Ranking minibinder variants against an Mth938-like domain-containing protein

Target, an Mth938-like domain-containing protein from Hyphomicrobiales: MSFSEDERHLPGRFAIDAYGDGGFRFGDLSHRGSLLALPSGMWAWRCGSPTDLDAAAFERVLQEAEAIDTLLIGTGADLAPLKRDLRQALREAGMVVEVMATGAAARTWNVLIAEERRVAAALLAVA

Starting binder: VEAFDDKRGLSEANYEELLRRVEELAAELVREGRSFVRVEMRLFNERSGIRYLVDLAVYVDDDGRVSFAFRVRRL

Computed backbone of the complex, before any changes:
């Protein structure tokens, strides 16, 4: 199952200027909903809570895994555990997986893209 | 409120108009079995006289969860 890349893709990687109220601010955009920040750009992410985090939620991340050294996973307001088999699948794709609260993940994303690191971030929105 | 907010300078009234448009588009996407649409819309702030052009993207997932992104330009 796939969606049109051009319809869901905002090309380029941007620092996250603000988060909260169910969304993220980056570039000249306000985005409501969860966010997937990949080497290919910024994407709307269809996950709303830690219980939505399964292999299907990371399909695009896995498609781009060869371009990703570190995957940041922001699990919402607080750290939530990642299912063991999911974490293993992401690591087997060659990525270092770092799980943290969304705010910490967004801040780390900003630092790493400024250092031009091969990083991706999957961020659940918070209130 | 903060020094800036996620409404990109829109008044509460204009932001409510935007949200109504998001709801309309999301319902359309569900009816048509589609997951994404991008539109351009105009907003007017009667109090300030400012006109805006808004680029709006709306997304609906398989569970019916709605997200959207927008940018605002003054005309």
């Amino acid at each position: 199952m796939s969606f049109s890349e051009d319809e869901r893709h905002l090309p380029g990687r941007f620092a996250i200027d603000a988060y909260g109220d169910g969304g993220f601010r980056f570039g000249d955009l306000s985005h409501r909903g969860s966010l997937l920040a990949l080497p290919s750009g910024m994407w709307a992410w269809r996950c709303g809570s830690p219980t939505d985090l399964d292999a299907a939620a990371f399909e695009r991340v896995l498609q781009e895994a060869e371009a990703i050294d570190t995957l940041l996973i922001g699990t919402g307001a607080d750290l939530a555990p990642l299912k063991r088999d999911l974490r293993q699948a992401l690591r087997e794709a060659g990525m270092v997986v770092e799980v943290m609260a969304t705010g910490a993940a967004a801040r780390t994303w900003n630092v790493l893209i400024a250092e031009e690191r091969r990083v991706a971030a999957a961020l659940l929105a918070v209130a | 409120v903060e020094a800036f907010d996620d409404k990109r300078g829109l008044s509460e009234a204009n932001y409510e108009e935007l949200l109504r448009r998001v709801e309309e588009l999301a319902a359309e996407l569900v009816r048509e079995g589609r997951s994404f649409v991008r539109v351009e819309m105009r907003l007017f702030n009667e109090r300030s006289g400012i006109r805006y052009l808004v680029d709006l993207a709306v997304y609906v997932d398989d569970d019916g969860r709605v997200s959207f992104a927008f940018r605002v330009r003054r005309l």

All structures and binding effects here are computed predictions, not measurements.

Problem: Is a binder with lysine in place of both Arg8 and Asp61, and glutamine in place of Ala69, worth pursuing?

Solution: No, predicted binding is far worse, so the starting binder remains the incumbent, the best design so far. Its loop residue Arg8 hydrogen-bonds to target Gly27, Leu29 and Ser30, a network lysine may not reproduce. The variant has no reliable pose, so the cause is uncertain.

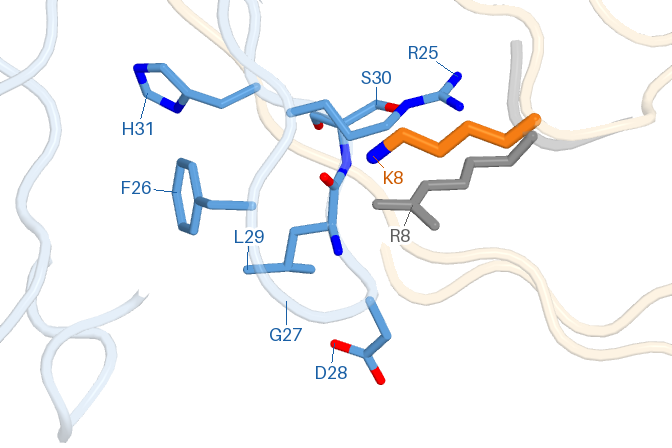
Lysine (orange) in place of Arg8 (gray), overlaid on the incumbent's pose, with target Arg25 to His31 (blue). Each close-up shows one of several predicted models, with close polar atoms joined by dashes; the text follows the consensus of the predictions, so the two can differ.

Problem: Does affinity rise or fall with phenylalanine in place of Ser35, leucine in place of Phe70 and isoleucine in place of Arg71?

Solution: Predicted affinity falls sharply. New contacts are uncertain, but isoleucine cannot keep the salt bridge from Arg71, on the binder's third strand, to target Asp28.

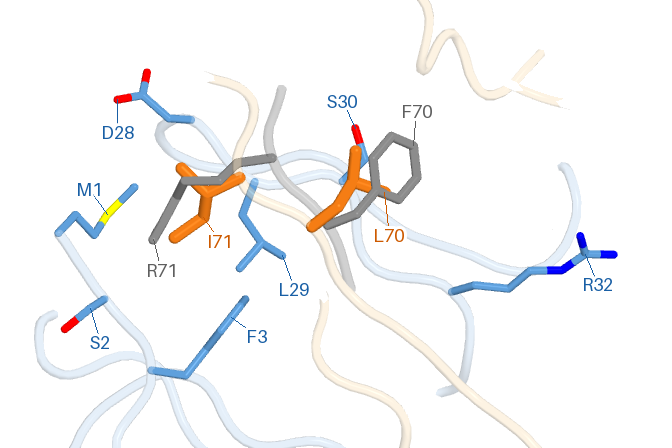
Isoleucine and leucine in place of Arg71 and Phe70, with target Asp28, Leu29 and Ser30.

Problem: Should glutamate in place of Asp6, Phe36 and Arg65 together be avoided?

Solution: Yes, modelled binding drops steeply, with no dependable pose. Binder Arg65 pairs with target Asp52 and binder Phe36 rests against target Glu7, so charge repulsion is plausible at both.

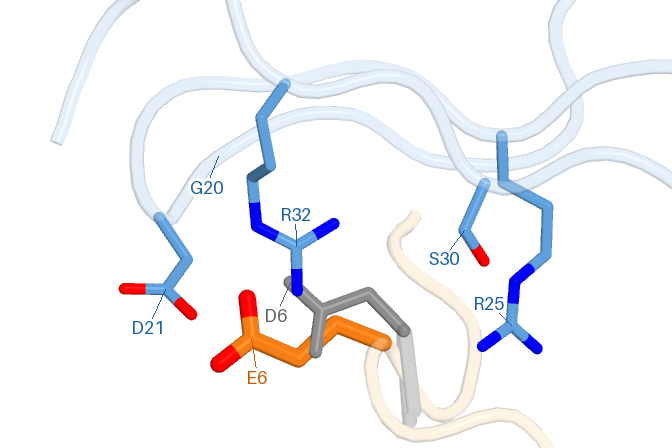
Glutamate in place of Asp6, overlaid on the incumbent's pose, with target Asp21 and Arg32.

Problem: How would lysine in place of Asp6, phenylalanine in place of Tyr59 and tryptophan in place of Ser67 change the interaction?

Solution: They are predicted to weaken it. The pose is unresolved, but lysine may repel target Arg32, the salt-bridge partner of binder Asp6, and tryptophan may crowd the interface.

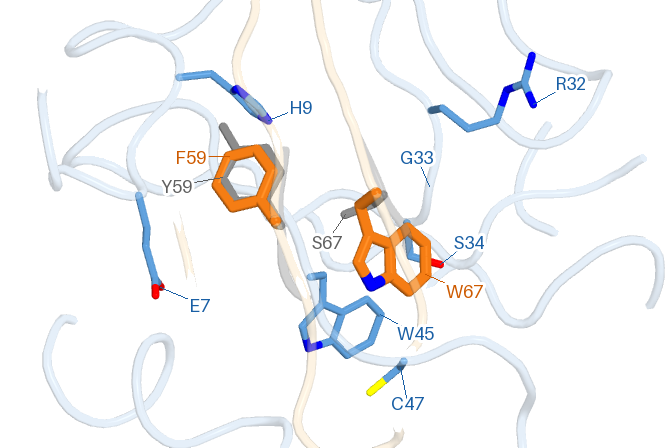
Tryptophan and phenylalanine in place of Ser67 and Tyr59, with target Glu7, His9 and Arg32.

Problem: Keep, cut or indifferent: valine in place of Phe4, methionine in place of Val60 and tyrosine in place of Phe68?

Solution: Indifferent; predicted binding is about flat, and the incumbent stays. The smaller valine keeps target Ala18 but loses Arg25, and methionine only grazes target Arg46. Tyrosine preserves the packing and backbone hydrogen bond with target Arg32.

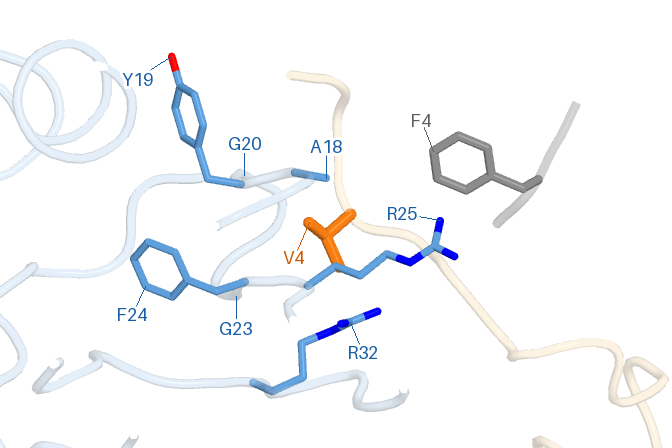
Valine in place of Phe4, with the incumbent overlaid on the new pose, beside target Ala18 and Arg25.

Problem: Is a variant with histidine in place of Arg8, asparagine in place of Phe36 and tyrosine in place of Arg65 worth pursuing?

Solution: No, it is expected to bind worse. It cannot be placed reliably, but tyrosine lacks the charge to pair with target Asp52, and asparagine offers target Glu7 and Arg8 less packing surface.

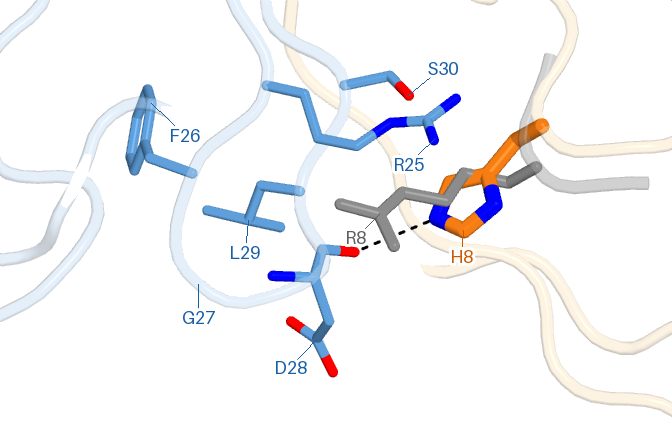
Histidine in place of binder Arg8, with target Arg25 to Ser30.

Problem: Explain whether glutamine in place of both Arg65 and Ala69, with tryptophan in place of Phe68, gains or loses affinity.

Solution: It loses much predicted affinity, and its pose is uncertain. All three substitutions sit on the third strand, where larger residues at 68 and 69 might disturb the fit against target Arg32 and His31.

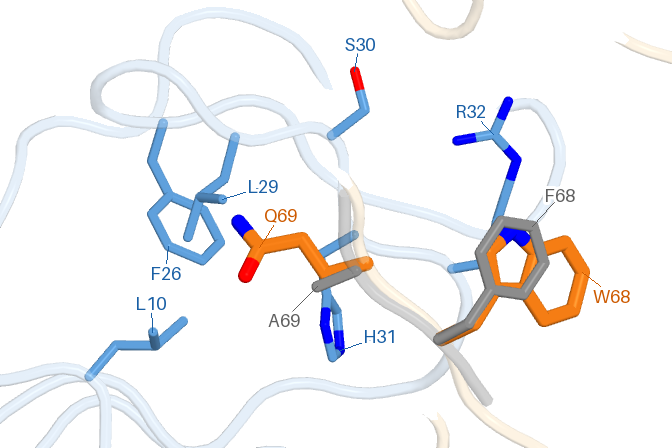
Glutamine and tryptophan in place of Ala69 and Phe68, overlaid on the incumbent's pose, with target His31 and Arg32.

Problem: Should tyrosine in place of Asp6, methionine in place of Arg65 and histidine in place of Ala69 be avoided?

Solution: Yes, together they greatly reduce computed binding. No trustworthy structure emerges, though losing salt bridges to target Arg32 and Asp52 could contribute.

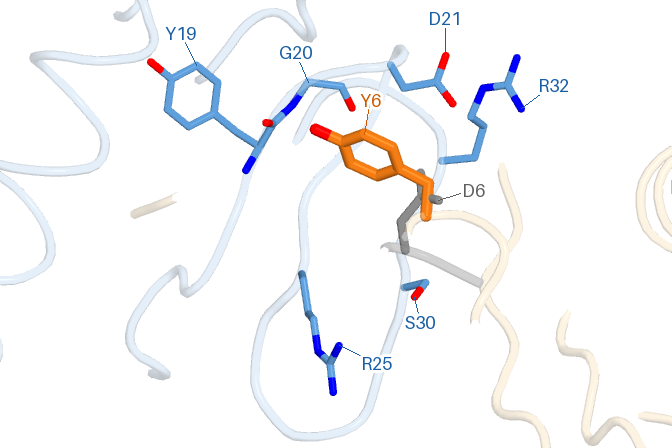
Tyrosine in place of Asp6, with target Asp21, Ser30 and Arg32.

Problem: How would glutamate in place of Asp5, alanine in place of Ser35 and isoleucine in place of Phe70 change the interaction?

Solution: They are predicted to weaken it greatly, leaving the pose unsettled. Alanine lacks the hydroxyl for a hydrogen bond to target Arg8, and branched isoleucine may fit target Ser30 less well than a flat ring.

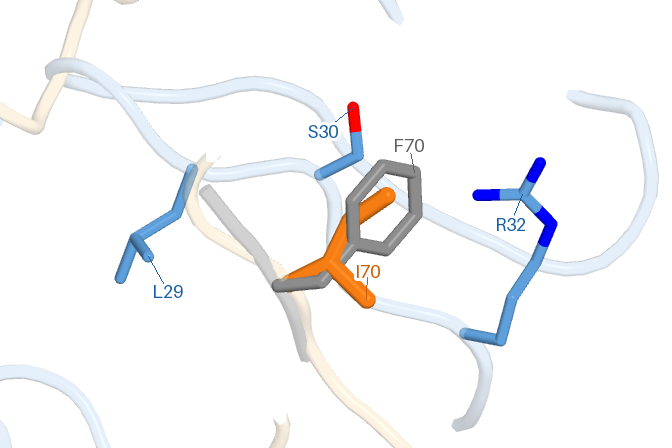
Isoleucine in place of Phe70, overlaid on the incumbent's pose, with target Leu29, Ser30 and Arg32.

Problem: Keep, cut or indifferent: glutamate in place of Asp6, aspartate in place of Ser35 and leucine in place of Phe68?

Solution: Cut; predicted binding worsens. Without a dependable pose, one guess is that leucine covers target Arg32 less well than the aromatic ring does.

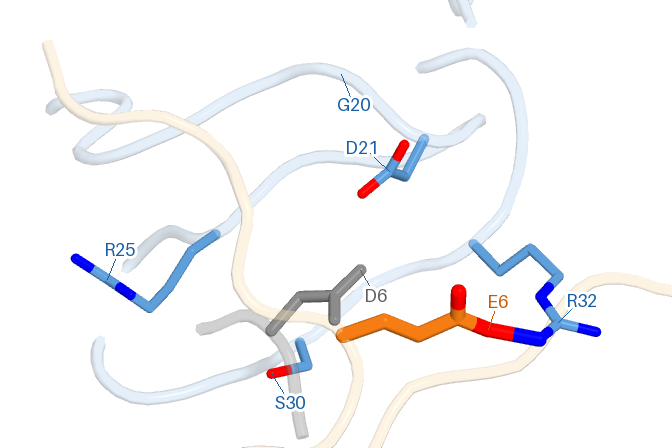
Glutamate in place of Asp6, with target Asp21, Arg25 and Arg32.

Problem: Is a variant with glutamate in place of Asp6, histidine in place of Phe68 and tyrosine in place of Arg71 worth pursuing?

Solution: No, modelled binding is far worse. Its contacts are unknown, but it alters two partners of target Arg32 and removes the charge facing target Asp28.

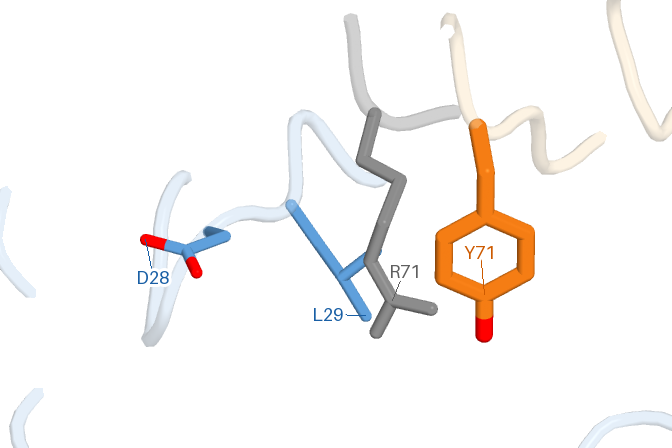
Tyrosine in place of Arg71, with target Asp28 and Leu29.

Problem: Does affinity rise or fall with aspartate in place of Arg8, tyrosine in place of Asp61 and glutamine in place of Arg71?

Solution: Predicted affinity falls steeply. The pose is unclear, but target Asp28 loses two positive neighbours and may be repelled by the new aspartate.

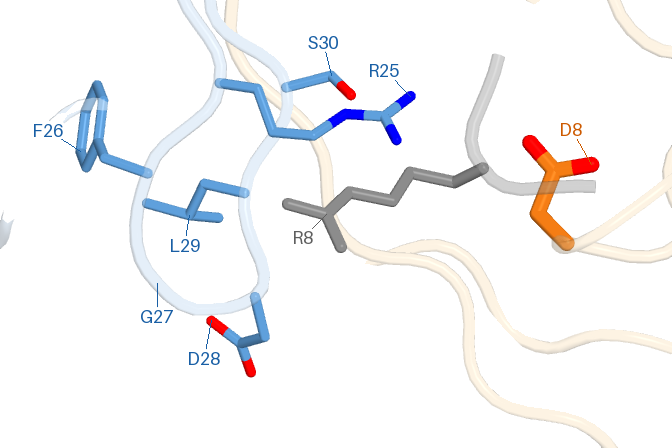
Aspartate in place of binder Arg8, overlaid on the incumbent's pose, with target Arg25 to Ser30.

Problem: Should phenylalanine in place of both Asp5 and Asp61, with proline in place of Asp6, be avoided?

Solution: No, predicted binding improves greatly, and this variant becomes the incumbent. Where binder Asp5 only brushes target Arg25, phenylalanine lies against target Asp21, Gly23, Phe24, Ser30 and His31. Proline gives up the salt bridge to target Arg32, but removes a negative charge near target Asp21 and meets Arg25. On the second strand, binder Phe61 extends contact from target Arg46 to Ala44 and Trp45. Broader nonpolar packing probably helps, though no substitution is tested alone.

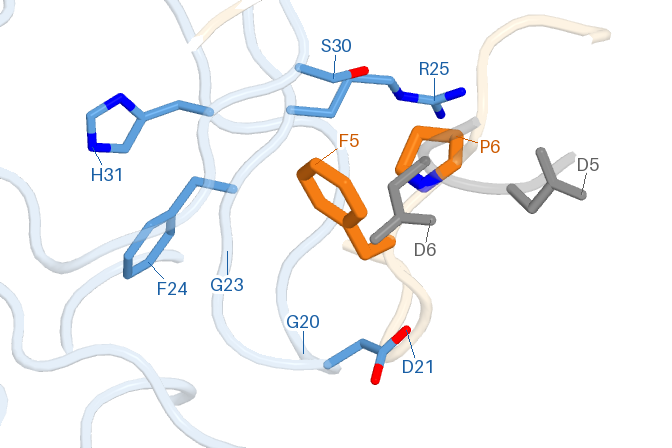
Phenylalanine and proline in place of Asp5 and Asp6, with the earlier binder overlaid on the new pose, beside target Asp21, Phe24 and Arg25.

Problem: How would serine in place of Phe5, leucine in place of Phe61 and glutamine in place of Asp62 change the interaction?

Solution: They are expected to weaken it severely. Serine holds none of the ring's contacts, and leucine keeps target Arg46 but loses Ala44 and Trp45. Glutamine's new hydrogen bond to target Arg46 apparently cannot compensate.

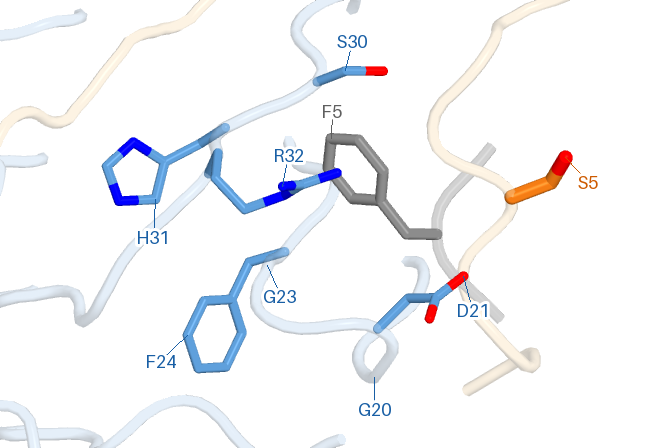
Serine in place of Phe5, with target Asp21, Phe24 and His31.

Problem: Keep, cut or indifferent: serine in place of Val1, aspartate in place of Phe5 and glycine in place of Arg8?

Solution: Keep; predicted binding improves, giving a new incumbent. Serine retains target Tyr19 but loses Ala18 and Arg107, while aspartate and glycine only skim target Ser30. However, the pose shifts, and binder Phe4 gains target Tyr19, Gly20 and Gly23. Glycine sacrifices arginine's hydrogen bonds but may relieve repulsion from target Arg25. The previous variant also loses Phe5 and gains these Phe4 contacts, so that exchange alone explains neither result.

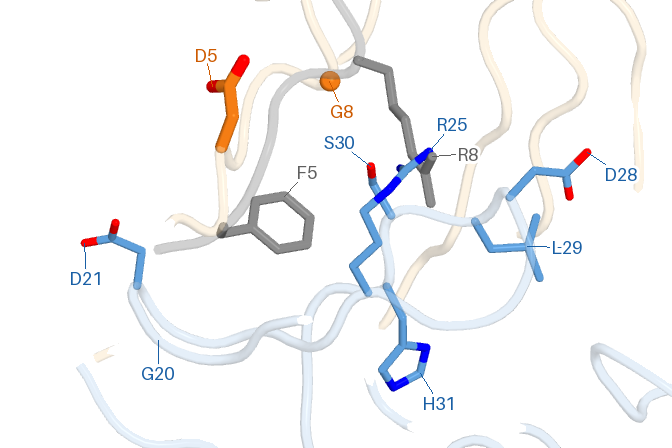
Aspartate and glycine in place of Phe5 and Arg8, with target Arg25, Asp28 and Ser30.

Problem: Is a variant with tyrosine in place of Phe4, proline in place of Ser35 and threonine in place of Tyr59 worth pursuing?

Solution: Not for binding, which is predicted to stay about level. Tyrosine adds a hydrogen bond to the backbone of target His31, while proline trades one to target Glu7 for packing. Threonine loses bonds to target Glu7 and His9, so gains and losses may cancel.

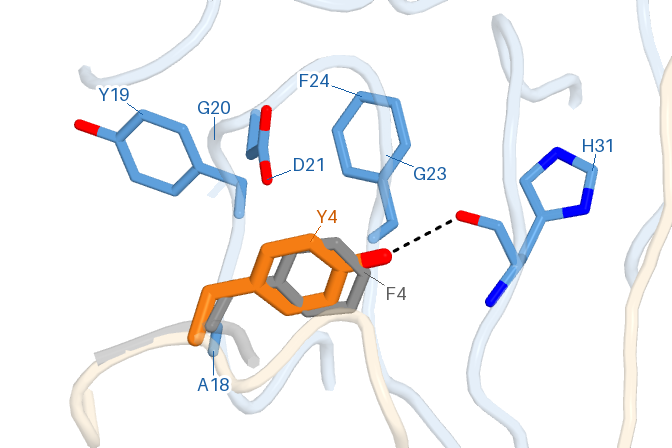
Tyrosine in place of Phe4, with target Tyr19, Asp21 and His31.

Problem: Does affinity rise or fall with tyrosine in place of Phe4, aspartate in place of Asn45 and threonine in place of Tyr59?

Solution: Neither; computed affinity is roughly conserved, and the incumbent stays. Tyrosine again reaches target His31, and the short threonine again loses target Glu7 and His9. Binder position 45 makes no lasting contact either way.

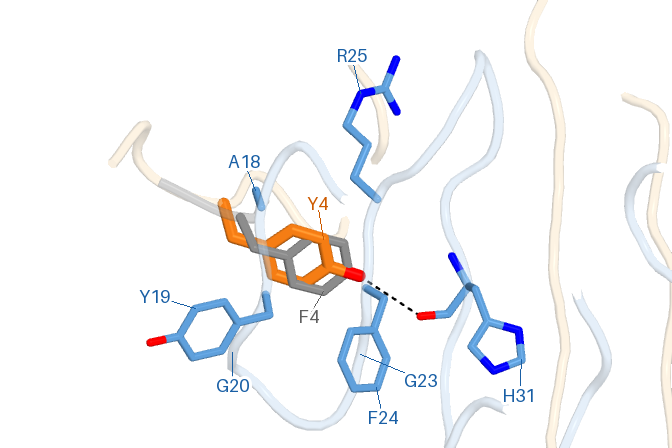
Tyrosine in place of Phe4, with target Phe24, Arg25 and His31.

Problem: Should asparagine in place of Asp5, lysine in place of Phe36 and threonine in place of Phe70 be avoided?

Solution: Yes, together they cut predicted binding sharply. The pose is unreliable, but losing the rings that lie against target Asp6, Glu7 and Ser30 is a plausible cause.

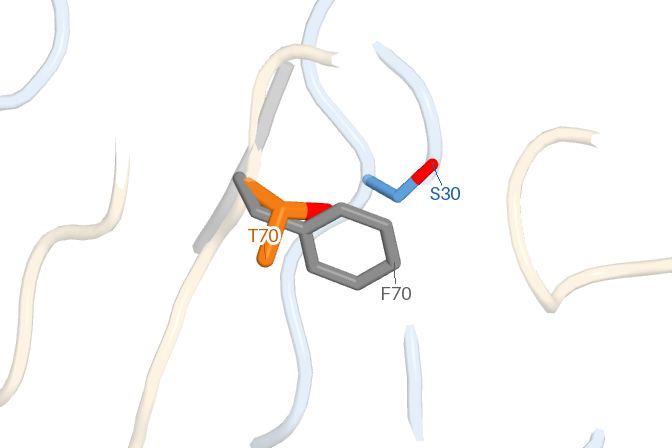
Threonine in place of Phe70, overlaid on the incumbent's pose, with target Ser30.

Problem: How would tyrosine in place of Phe4, arginine in place of Tyr59 and proline in place of Ala69 change the interaction?

Solution: They are predicted to weaken it greatly, with no credible pose. Tyrosine appears tolerated earlier, so suspicion falls on arginine's charge or on proline, which could distort the binder strand that pairs with target Ser30 and Arg32.

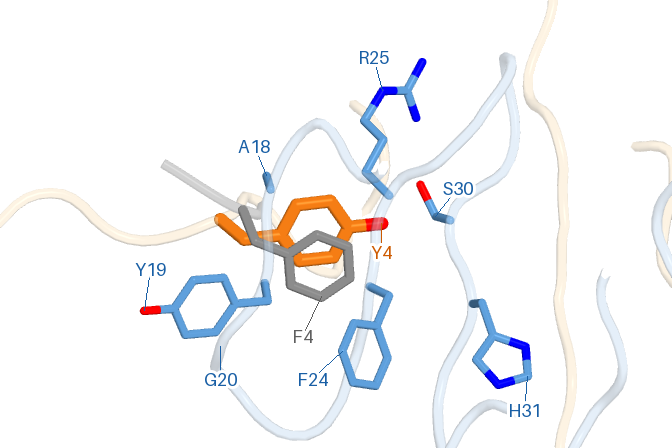
Tyrosine in place of Phe4, overlaid on the incumbent's pose, with target Tyr19, Phe24 and His31.

The best design has serine in place of Val1, proline in place of Asp6, glycine in place of Arg8 and phenylalanine in place of Asp61. It is predicted to bind far better than the start, through a confidently modelled interface.

Final binder: SEAFDPKGGLSEANYEELLRRVEELAAELVREGRSFVRVEMRLFNERSGIRYLVDLAVYVFDDGRVSFAFRVRRL

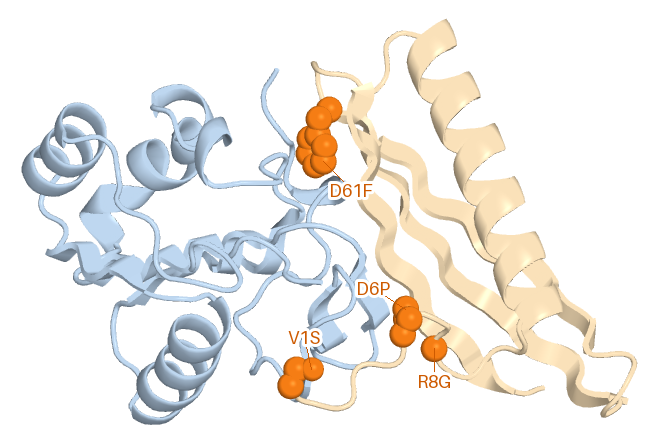
The final complex, with the target pale blue, the binder pale orange and side chains that differ from the start as orange spheres.

The predictions favor a binder strand whose Phe68 and Phe70 pair backbone to backbone with target Arg32 and Ser30, with a small Ala69 between them. On either side, binder Arg65 and Arg71 supply positive charges for target Asp52 and Asp28. Aromatic rings broaden the interface: Phe4 across target Ala18 to Gly20 and Gly23 to Arg25, Phe36 against target Asp6 and Glu7, and Phe61 against target Ala44 to Arg46. Uncharged residues at binder positions 6 and 8 appear to suit the loop, while positions 4 and 59 allow some variation and 68 accepts tyrosine.

The predictions disfavor variants that remove either flanking arginine, replace Ala69, or lose the ring at binder position 36, 61 or 70. Because every variant combines substitutions, these preferences for single positions remain inferences.